Mutations in a minibinder against an LPP20-like protein

The target is a lipoprotein LPP20-like domain-containing protein from Pseudomonadota.

Target sequence: MGGMRKLSALVCVLALVSGCTTTSPNGFDSVLRPIVEKRDTLMATGYAVIDIQDSDMAAQRRLLAIRAAKLDAYRSLTEQVYGQYLDSTVTVSQMAVKSDTFRSRVEGVIYGATVVRIEPVGTETYEVTMALDKALVNDLRLLYLNQVAFRPTE

Starting binder: MSEREIRRQVLEELLEEAEEDKASAERRLAAAEAEGEGGAAKARFLRRQIAYTEELQRNYREQLREL

This is the structural model for those sequences.
Amino acid sequence: MGGMRKLSALVCVLALVSGCTTTSPNGFDSVLRPIVEKRDTLMATGYAVIDIQDSDMAAQRRLLAIRAAKLDAYRSLTEQVYGQYLDSTVTVSQMAVKSDTFRSRVEGVIYGATVVRIEPVGTETYEVTMALDKALVNDLRLLYLNQVAFRPTE
Amino acid sequence: MSEREIRRQVLEELLEEAEEDKASAERRLAAAEAEGEGGAAKARFLRRQIAYTEELQRNYREQLREL
């Protein structure tokens, strides 16, 4: 930030820029420019409180809250994926209990989720939104249908 | 730590995570390709993951350049 050795003209420019900053006094700016998703996606949002994070440094508490909110979004997304139906009666969760190979593929799909938005909510919380390409989720249905196609009486 | 520094830290963490995810997917892709026809569906899935991860890396690098 220093640069106070800069010429007076530079100081005037910095002052004008500072005066043009319109950040809300009670809010933080968005951390990440949101990613525009053109894919068909499954979305989940997670939340975390800043002031409860384990750090004496306010900025570190914000970083820890973003990481915690991301983990919370992963949990929510995982629940959505495991609740998907493979057919009219069988869920992803039910098949994952029965097959280690299928469960491993489900985990690989969930790890394909990505952060698309990180937003402060006032000065108290962060929310993190994650997106997962539905094409990756649909691959689970194709895997299941291939297995069932050879075992129609199960 | 300023708003810009927080943004930089977050973007650098996302980039590091994407690189790790890409490297893991590339190792799994090589293994799936070695399986031949038995690994074809897995290889297709992994190629899609790698392609998307590379797009994310480009996006995050662009945002870092703008700081």

All structures and binding changes here come from a computational model of the interface, not from measurement.

1. Problem: Binder Glu17 and Arg48 form salt bridges with target Lys70 and Asp139, respectively. Would the Glu17Phe, Arg48Lys mutant be predicted to bind less well than the starting design, our first incumbent?

Solution: Yes, less well. Lys48 keeps its bridge, while Phe17 lies against target Ile66, Arg67, Lys70, Val115 and Ile118. The binder shifts and loses contacts with target Ala59 and Arg62, so the new packing may not repay what is given up.

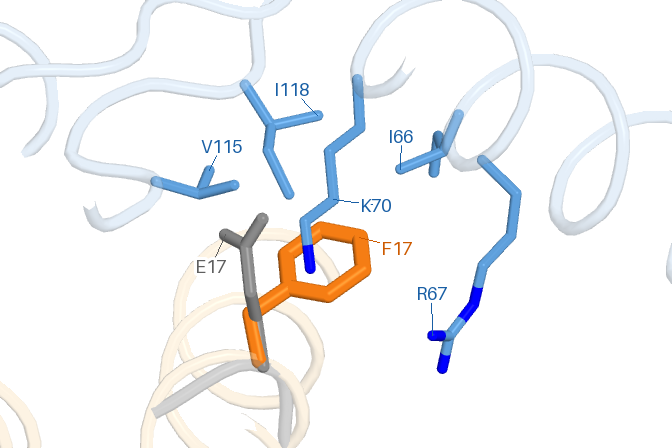
Glu17Phe (old side chain gray, new orange) with target Ile66, Arg67, Lys70, Val115 and Ile118 (blue). In every panel, a dashed line is a polar contact in that particular model; the discussion ignores those that don't recur across predictions.

2. Problem: Binder Ser2 has no lasting contact, while Arg7 rests on target Val31 and hydrogen-bonds to the Ser30 backbone. Is predicted binding lost with Ser2Val and Arg7Val?

Solution: Yes, it declines sharply. The model cannot place the mutant reliably. Valine's side chain cannot replace the hydrogen bond, a plausible cause, though Ser2Val may contribute.

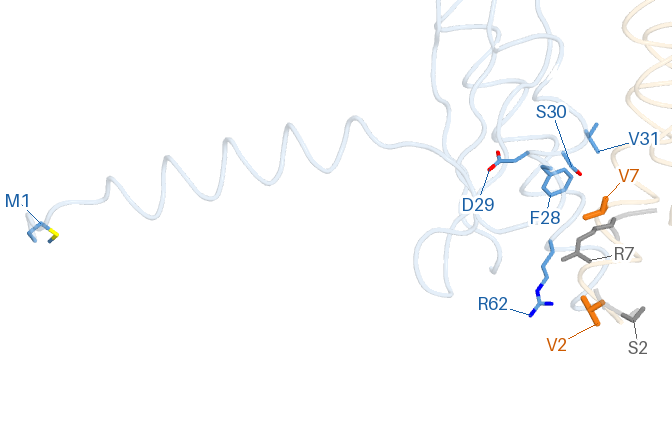
Ser2Val and Arg7Val with target Phe28 through Val31 and Arg62.

3. Problem: Binder Phe45 covers target Gly108 and Val109, and Gln63 lies along target Arg33, hydrogen-bonding to its backbone. What are Phe45Arg and Gln63Glu likely to do to modelled binding?

Solution: Likely diminish it greatly. No dependable complex emerges. Arg45 may repel target Arg105, and glutamate lacks glutamine's hydrogen-bond donor.

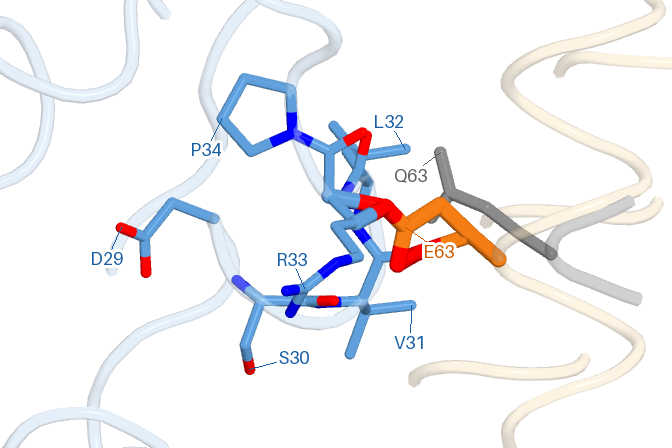
Gln63Glu with target Asp29 through Pro34.

4. Problem: Binder Glu3 and Glu13 form salt bridges with target Arg62 and Arg67, respectively. Do Glu3Leu and Glu13Arg help or hurt predicted binding?

Solution: They hurt badly, leaving the binder's position uncertain. Removing one acid and reversing the other's charge probably suits this basic target helix poorly.

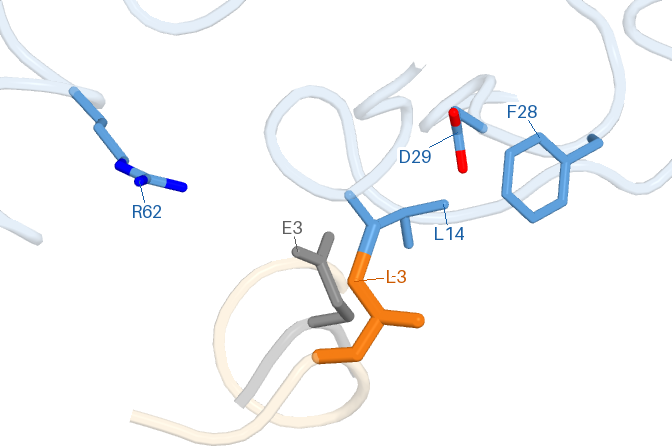
Glu3Leu with target Leu14, Phe28, Asp29 and Arg62.

5. Problem: Binder Arg4 has no stable partner, and Lys42 only grazes target Arg105. Determine whether the Arg4Lys, Lys42Glu mutant retains, exceeds or falls short of the incumbent's computed binding.

Solution: It exceeds it and becomes the incumbent. Glu42 forms a salt bridge with target Arg105, and binder Tyr60 gains contact with target Ile35 and a hydrogen bond to the Val115 backbone. Lys4 stays unengaged, so the new charge pair is the likelier cause, although neither mutation is tested alone.

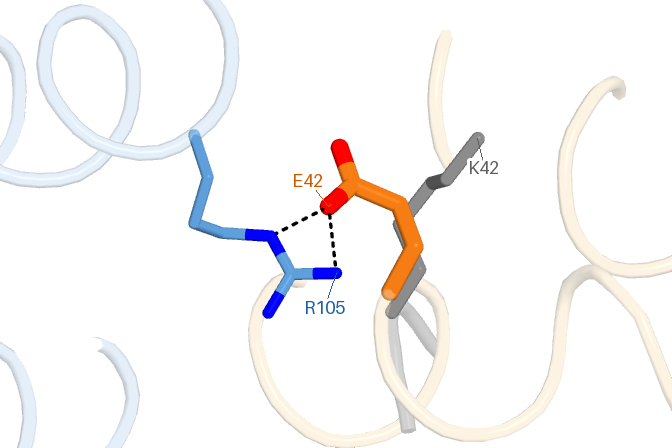
Lys42Glu with target Arg105.

6. Problem: Binder Phe45 now touches target Arg105, Val109 and Leu136. Binder Tyr52 hydrogen-bonds to target Glu37 and Thr114 and leans on Arg39. Consider Phe45Glu with Tyr52Asn. Do they raise, lower or preserve predicted binding?

Solution: They roughly preserve it, and the incumbent stays. Glu45 bridges to target Arg105 but sits near the like-charged Asp139, while Asn52 hydrogen-bonds to target Asp133. New polar contacts may offset the lost aromatic packing.

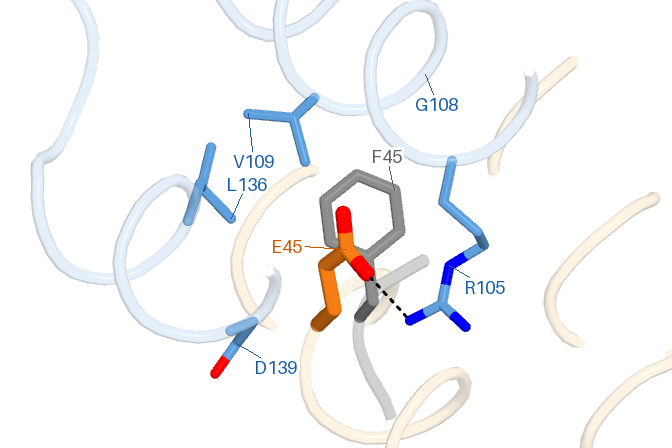
Phe45Glu with target Arg105, Gly108, Val109, Leu136 and Asp139.

7. Problem: Binder Leu14 sits against target Val115, and Phe45 against target Arg105, Val109 and Leu136. Would the Leu14Gly, Phe45Val mutant be expected to bind less well than the incumbent?

Solution: Yes, less well. The binder moves, Gly14 holds no contact, and Val45 meets target Asp139 and Leu143. Glycine removes a hydrophobic side chain and tends to destabilize helices, which may explain part of the decline.

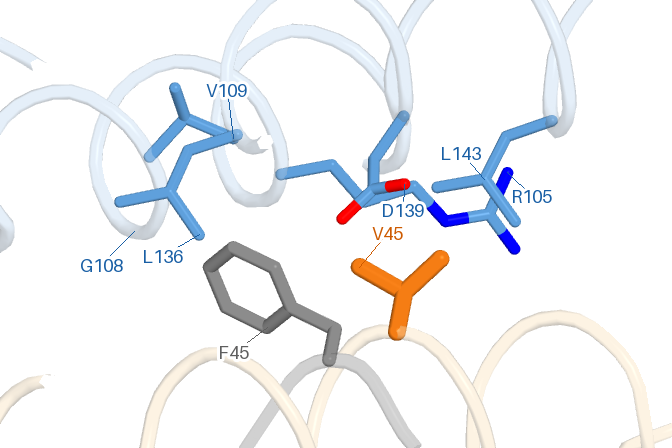
Phe45Val with target Arg105, Val109, Leu136, Asp139 and Leu143.

8. Problem: Binder Glu17 pairs with target Lys70, and Glu42 with target Arg105. Is modelled binding lost with Glu17Arg and Glu42Arg?

Solution: Yes, it falls steeply. No trustworthy arrangement is found, presumably because both salt bridges give way to repulsion.

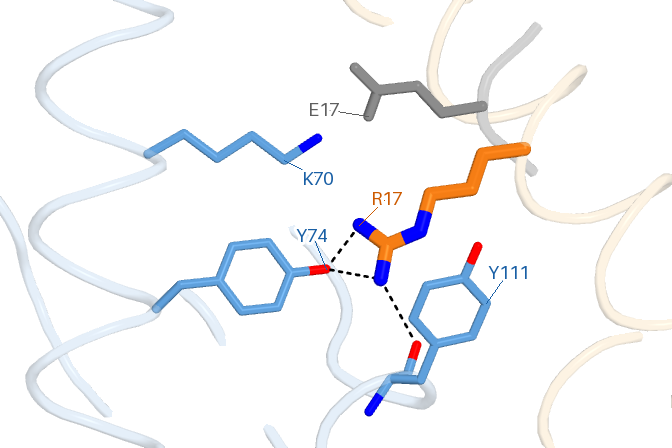
Glu17Arg with target Lys70, Tyr74 and Tyr111.

9. Problem: Binder Phe45 still contacts target Arg105, Val109 and Leu136, and Tyr52 target Glu37, Arg39 and Thr114. What are Phe45Glu and Tyr52Ala likely to do to predicted binding?

Solution: Likely diminish it severely, and the complex cannot be modelled with confidence. This mutant differs from mutant 6 only in having alanine for asparagine at position 52. At least alongside Glu45, that position appears to need a hydrogen-bonding side chain.

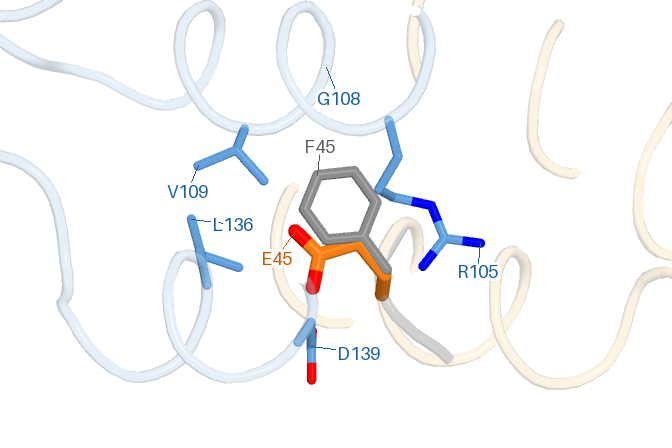
Phe45Glu, overlaid on the incumbent's pose, with target Arg105, Val109, Leu136 and Asp139.

10. Problem: Binder Asp21 scarcely reaches target Tyr111, and Leu56 rests on target Thr114. Do Asp21Phe and Leu56Thr help or hurt computed binding?

Solution: They help, and both join the incumbent. Phe21 lies over target Gly108, Tyr111 and Gly112, where the glycines probably leave room for a ring against the helix. Thr56 keeps the contact with target Thr114 and adds a hydrogen bond to it. Either mutation could supply the gain.

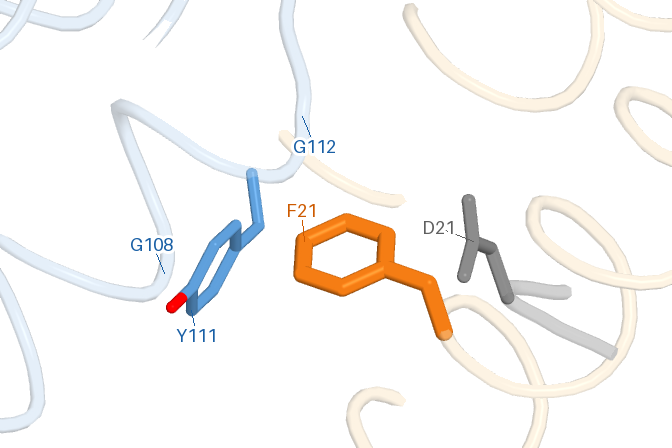
Asp21Phe with target Gly108, Tyr111 and Gly112.

11. Problem: Binder Val10 touches target Ile66, and Glu42 bridges to target Arg105. Determine whether the Val10Lys, Glu42Arg mutant retains, exceeds or falls short of the incumbent's predicted binding.

Solution: It falls far short. Lys10 reaches target Ile66 and Ile118 but approaches Arg67, while Arg42 lies against target Arg105. Repulsion between positive charges is plausible at both sites.

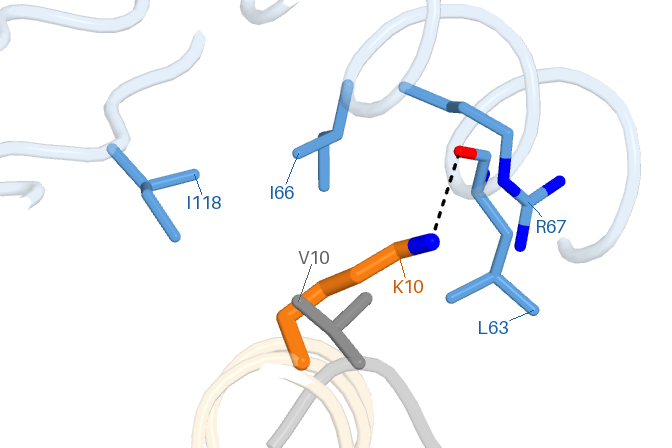
Val10Lys with target Leu63, Ile66, Arg67 and Ile118.

12. Problem: Consider Val10His with Glu42Trp, again replacing the binder's partners for target Ile66 and Arg105. Do they raise, lower or preserve modelled binding?

Solution: They lower it greatly. His10 contacts target Leu63 and Ile66, and Trp42 target Arg105 and Leu143. The lost salt bridge may be responsible, or a polar ring may suit the hydrophobic patch less well than valine.

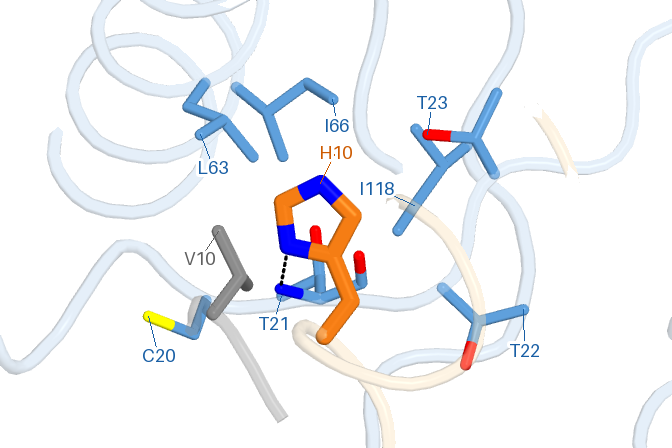
Val10His with target Cys20 through Thr23, Leu63, Ile66 and Ile118.

13. Problem: Binder Phe45 now lies among target Arg105, Val109, Asp139, Leu140 and Leu143. Would the Phe45Asp mutant be predicted to bind less well than the incumbent?

Solution: No, it is predicted to bind better, and it takes over. Asp45 bridges to target Arg105 and touches Leu136 and the like-charged Asp139. Binder Glu42 gives up its bridge but stays in contact, and Gln49 gains a hydrogen bond to the backbone of target Gly108. This lone mutation earns the credit, perhaps because the new polar contacts outweigh the nearby repulsion.

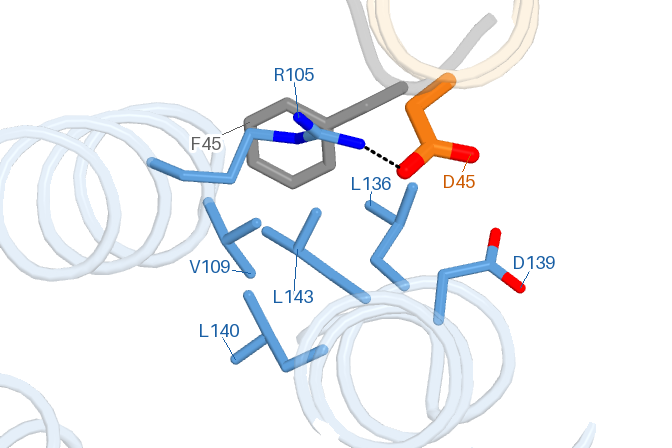
Phe45Asp with target Arg105, Val109, Leu136, Asp139, Leu140 and Leu143.

14. Problem: Binder Ile6 nestles against target Ala59 and Arg62, and Asn59 against target Ile35. Is predicted binding lost with Ile6Arg and Asn59Val?

Solution: Yes, it drops heavily. Without a reliable structure the cause is uncertain, but Arg6 would bring positive charge close to target Arg62.

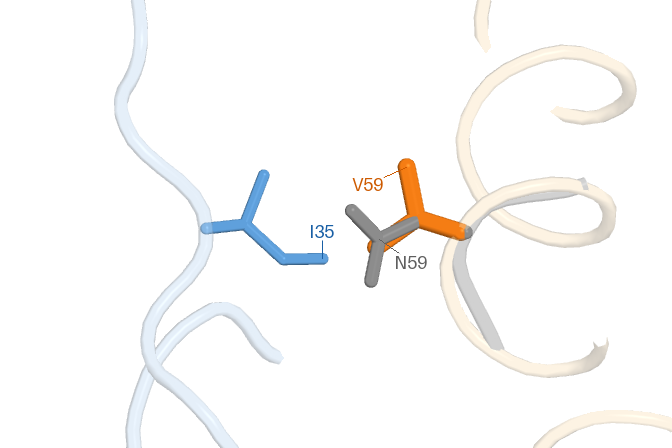
Asn59Val, overlaid on the incumbent's pose, with target Ile35.

15. Problem: Binder Ile6 has those same partners, and Ser24 just brushes target Tyr111. What are Ile6Arg and Ser24Arg likely to do to computed binding?

Solution: Likely diminish it greatly, again with no convincing placement. Ile6Arg, shared with mutant 14, is the natural suspect, though it is never tested alone.

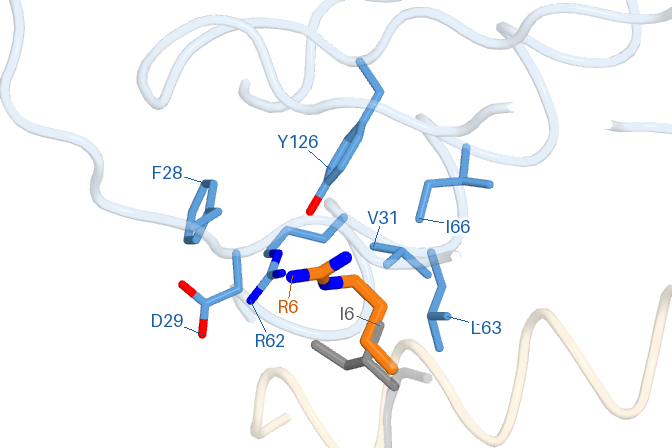
Ile6Arg, overlaid on the incumbent's pose, with target Val31, Arg62, Leu63 and Ile66.

16. Problem: Binder Glu13 bridges to target Arg67, and Phe21 covers target Tyr111 and Gly112. Do Glu13Asp and Phe21Glu help or hurt predicted binding?

Solution: They hurt a great deal. The binder shifts, Asp13 hardly reaches target Arg67, and Glu21 keeps only target Tyr111. Aspartate seems too short for the bridge, and an acid probably fits the ring's site poorly.

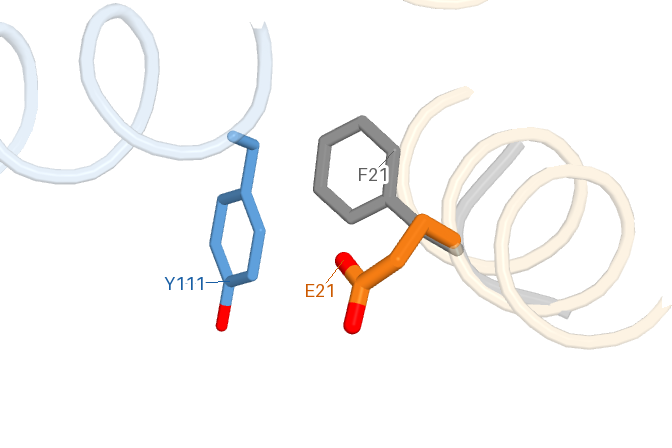
Phe21Glu with target Tyr111.

17. Problem: Binder Glu20 skims target Tyr111, while Phe21 rests on target Tyr111 and Gly112. Determine whether the Glu20Val, Phe21Ile mutant retains, exceeds or falls short of the incumbent's modelled binding.

Solution: It roughly retains it, and the incumbent stands. Val20 remains peripheral and Ile21 lies against target Tyr111, suggesting that a hydrophobic side chain can serve here without being aromatic.

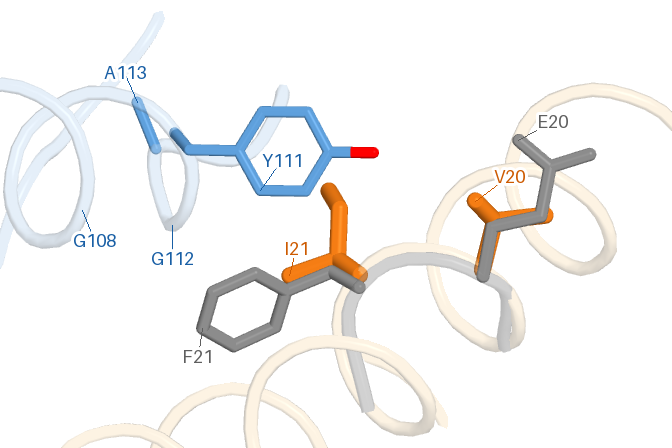
Glu20Val and Phe21Ile with target Gly108, Tyr111, Gly112 and Ala113.

The best design is mutant 13, which carries Arg4Lys, Asp21Phe, Lys42Glu, Phe45Asp and Leu56Thr. It has a confidently modelled interface and is predicted to bind far better than the start.

Final binder: MSEKEIRRQVLEELLEEAEEFKASAERRLAAAEAEGEGGAAEARDLRRQIAYTEETQRNYREQLREL

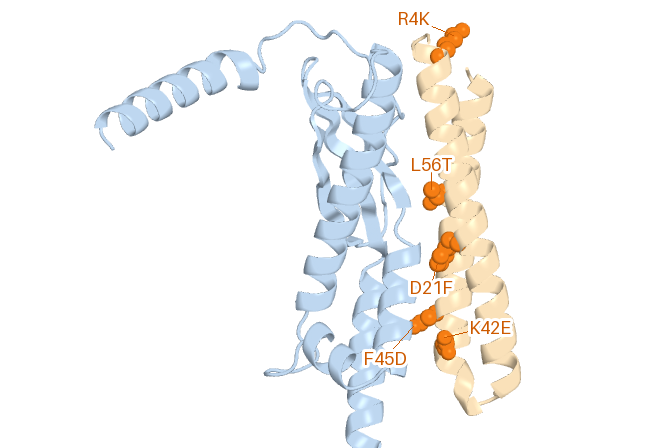
The final complex, with the target pale blue, the binder pale orange and side chains that differ from the start as orange spheres.

The predictions favor a binder that meets this target's basic residues with acids: glutamates at binder positions 3, 13 and 17 for target Arg62, Arg67 and Lys70, and Glu42 and Asp45 beside target Arg105. They also favor hydrophobic side chains at binder positions 6, 10 and 14, and phenylalanine or isoleucine at 21 against target Tyr111.

Along the binder's second helix, the preferred design has a hydrogen-bonding residue at 52, a positive charge at 48 for target Asp139, and threonine at 56 against target Thr114. Binder Arg7, Tyr60 and Gln63 hold the target loop from Val31 to Ile35.

Most of these preferences are inferred from paired mutations. With that caution, the predictions argue against positive charge at binder positions 6, 10, 13, 17, 42 and 45, a shortened acid at 13, glycine at 14, an acid at 21 and alanine at 52.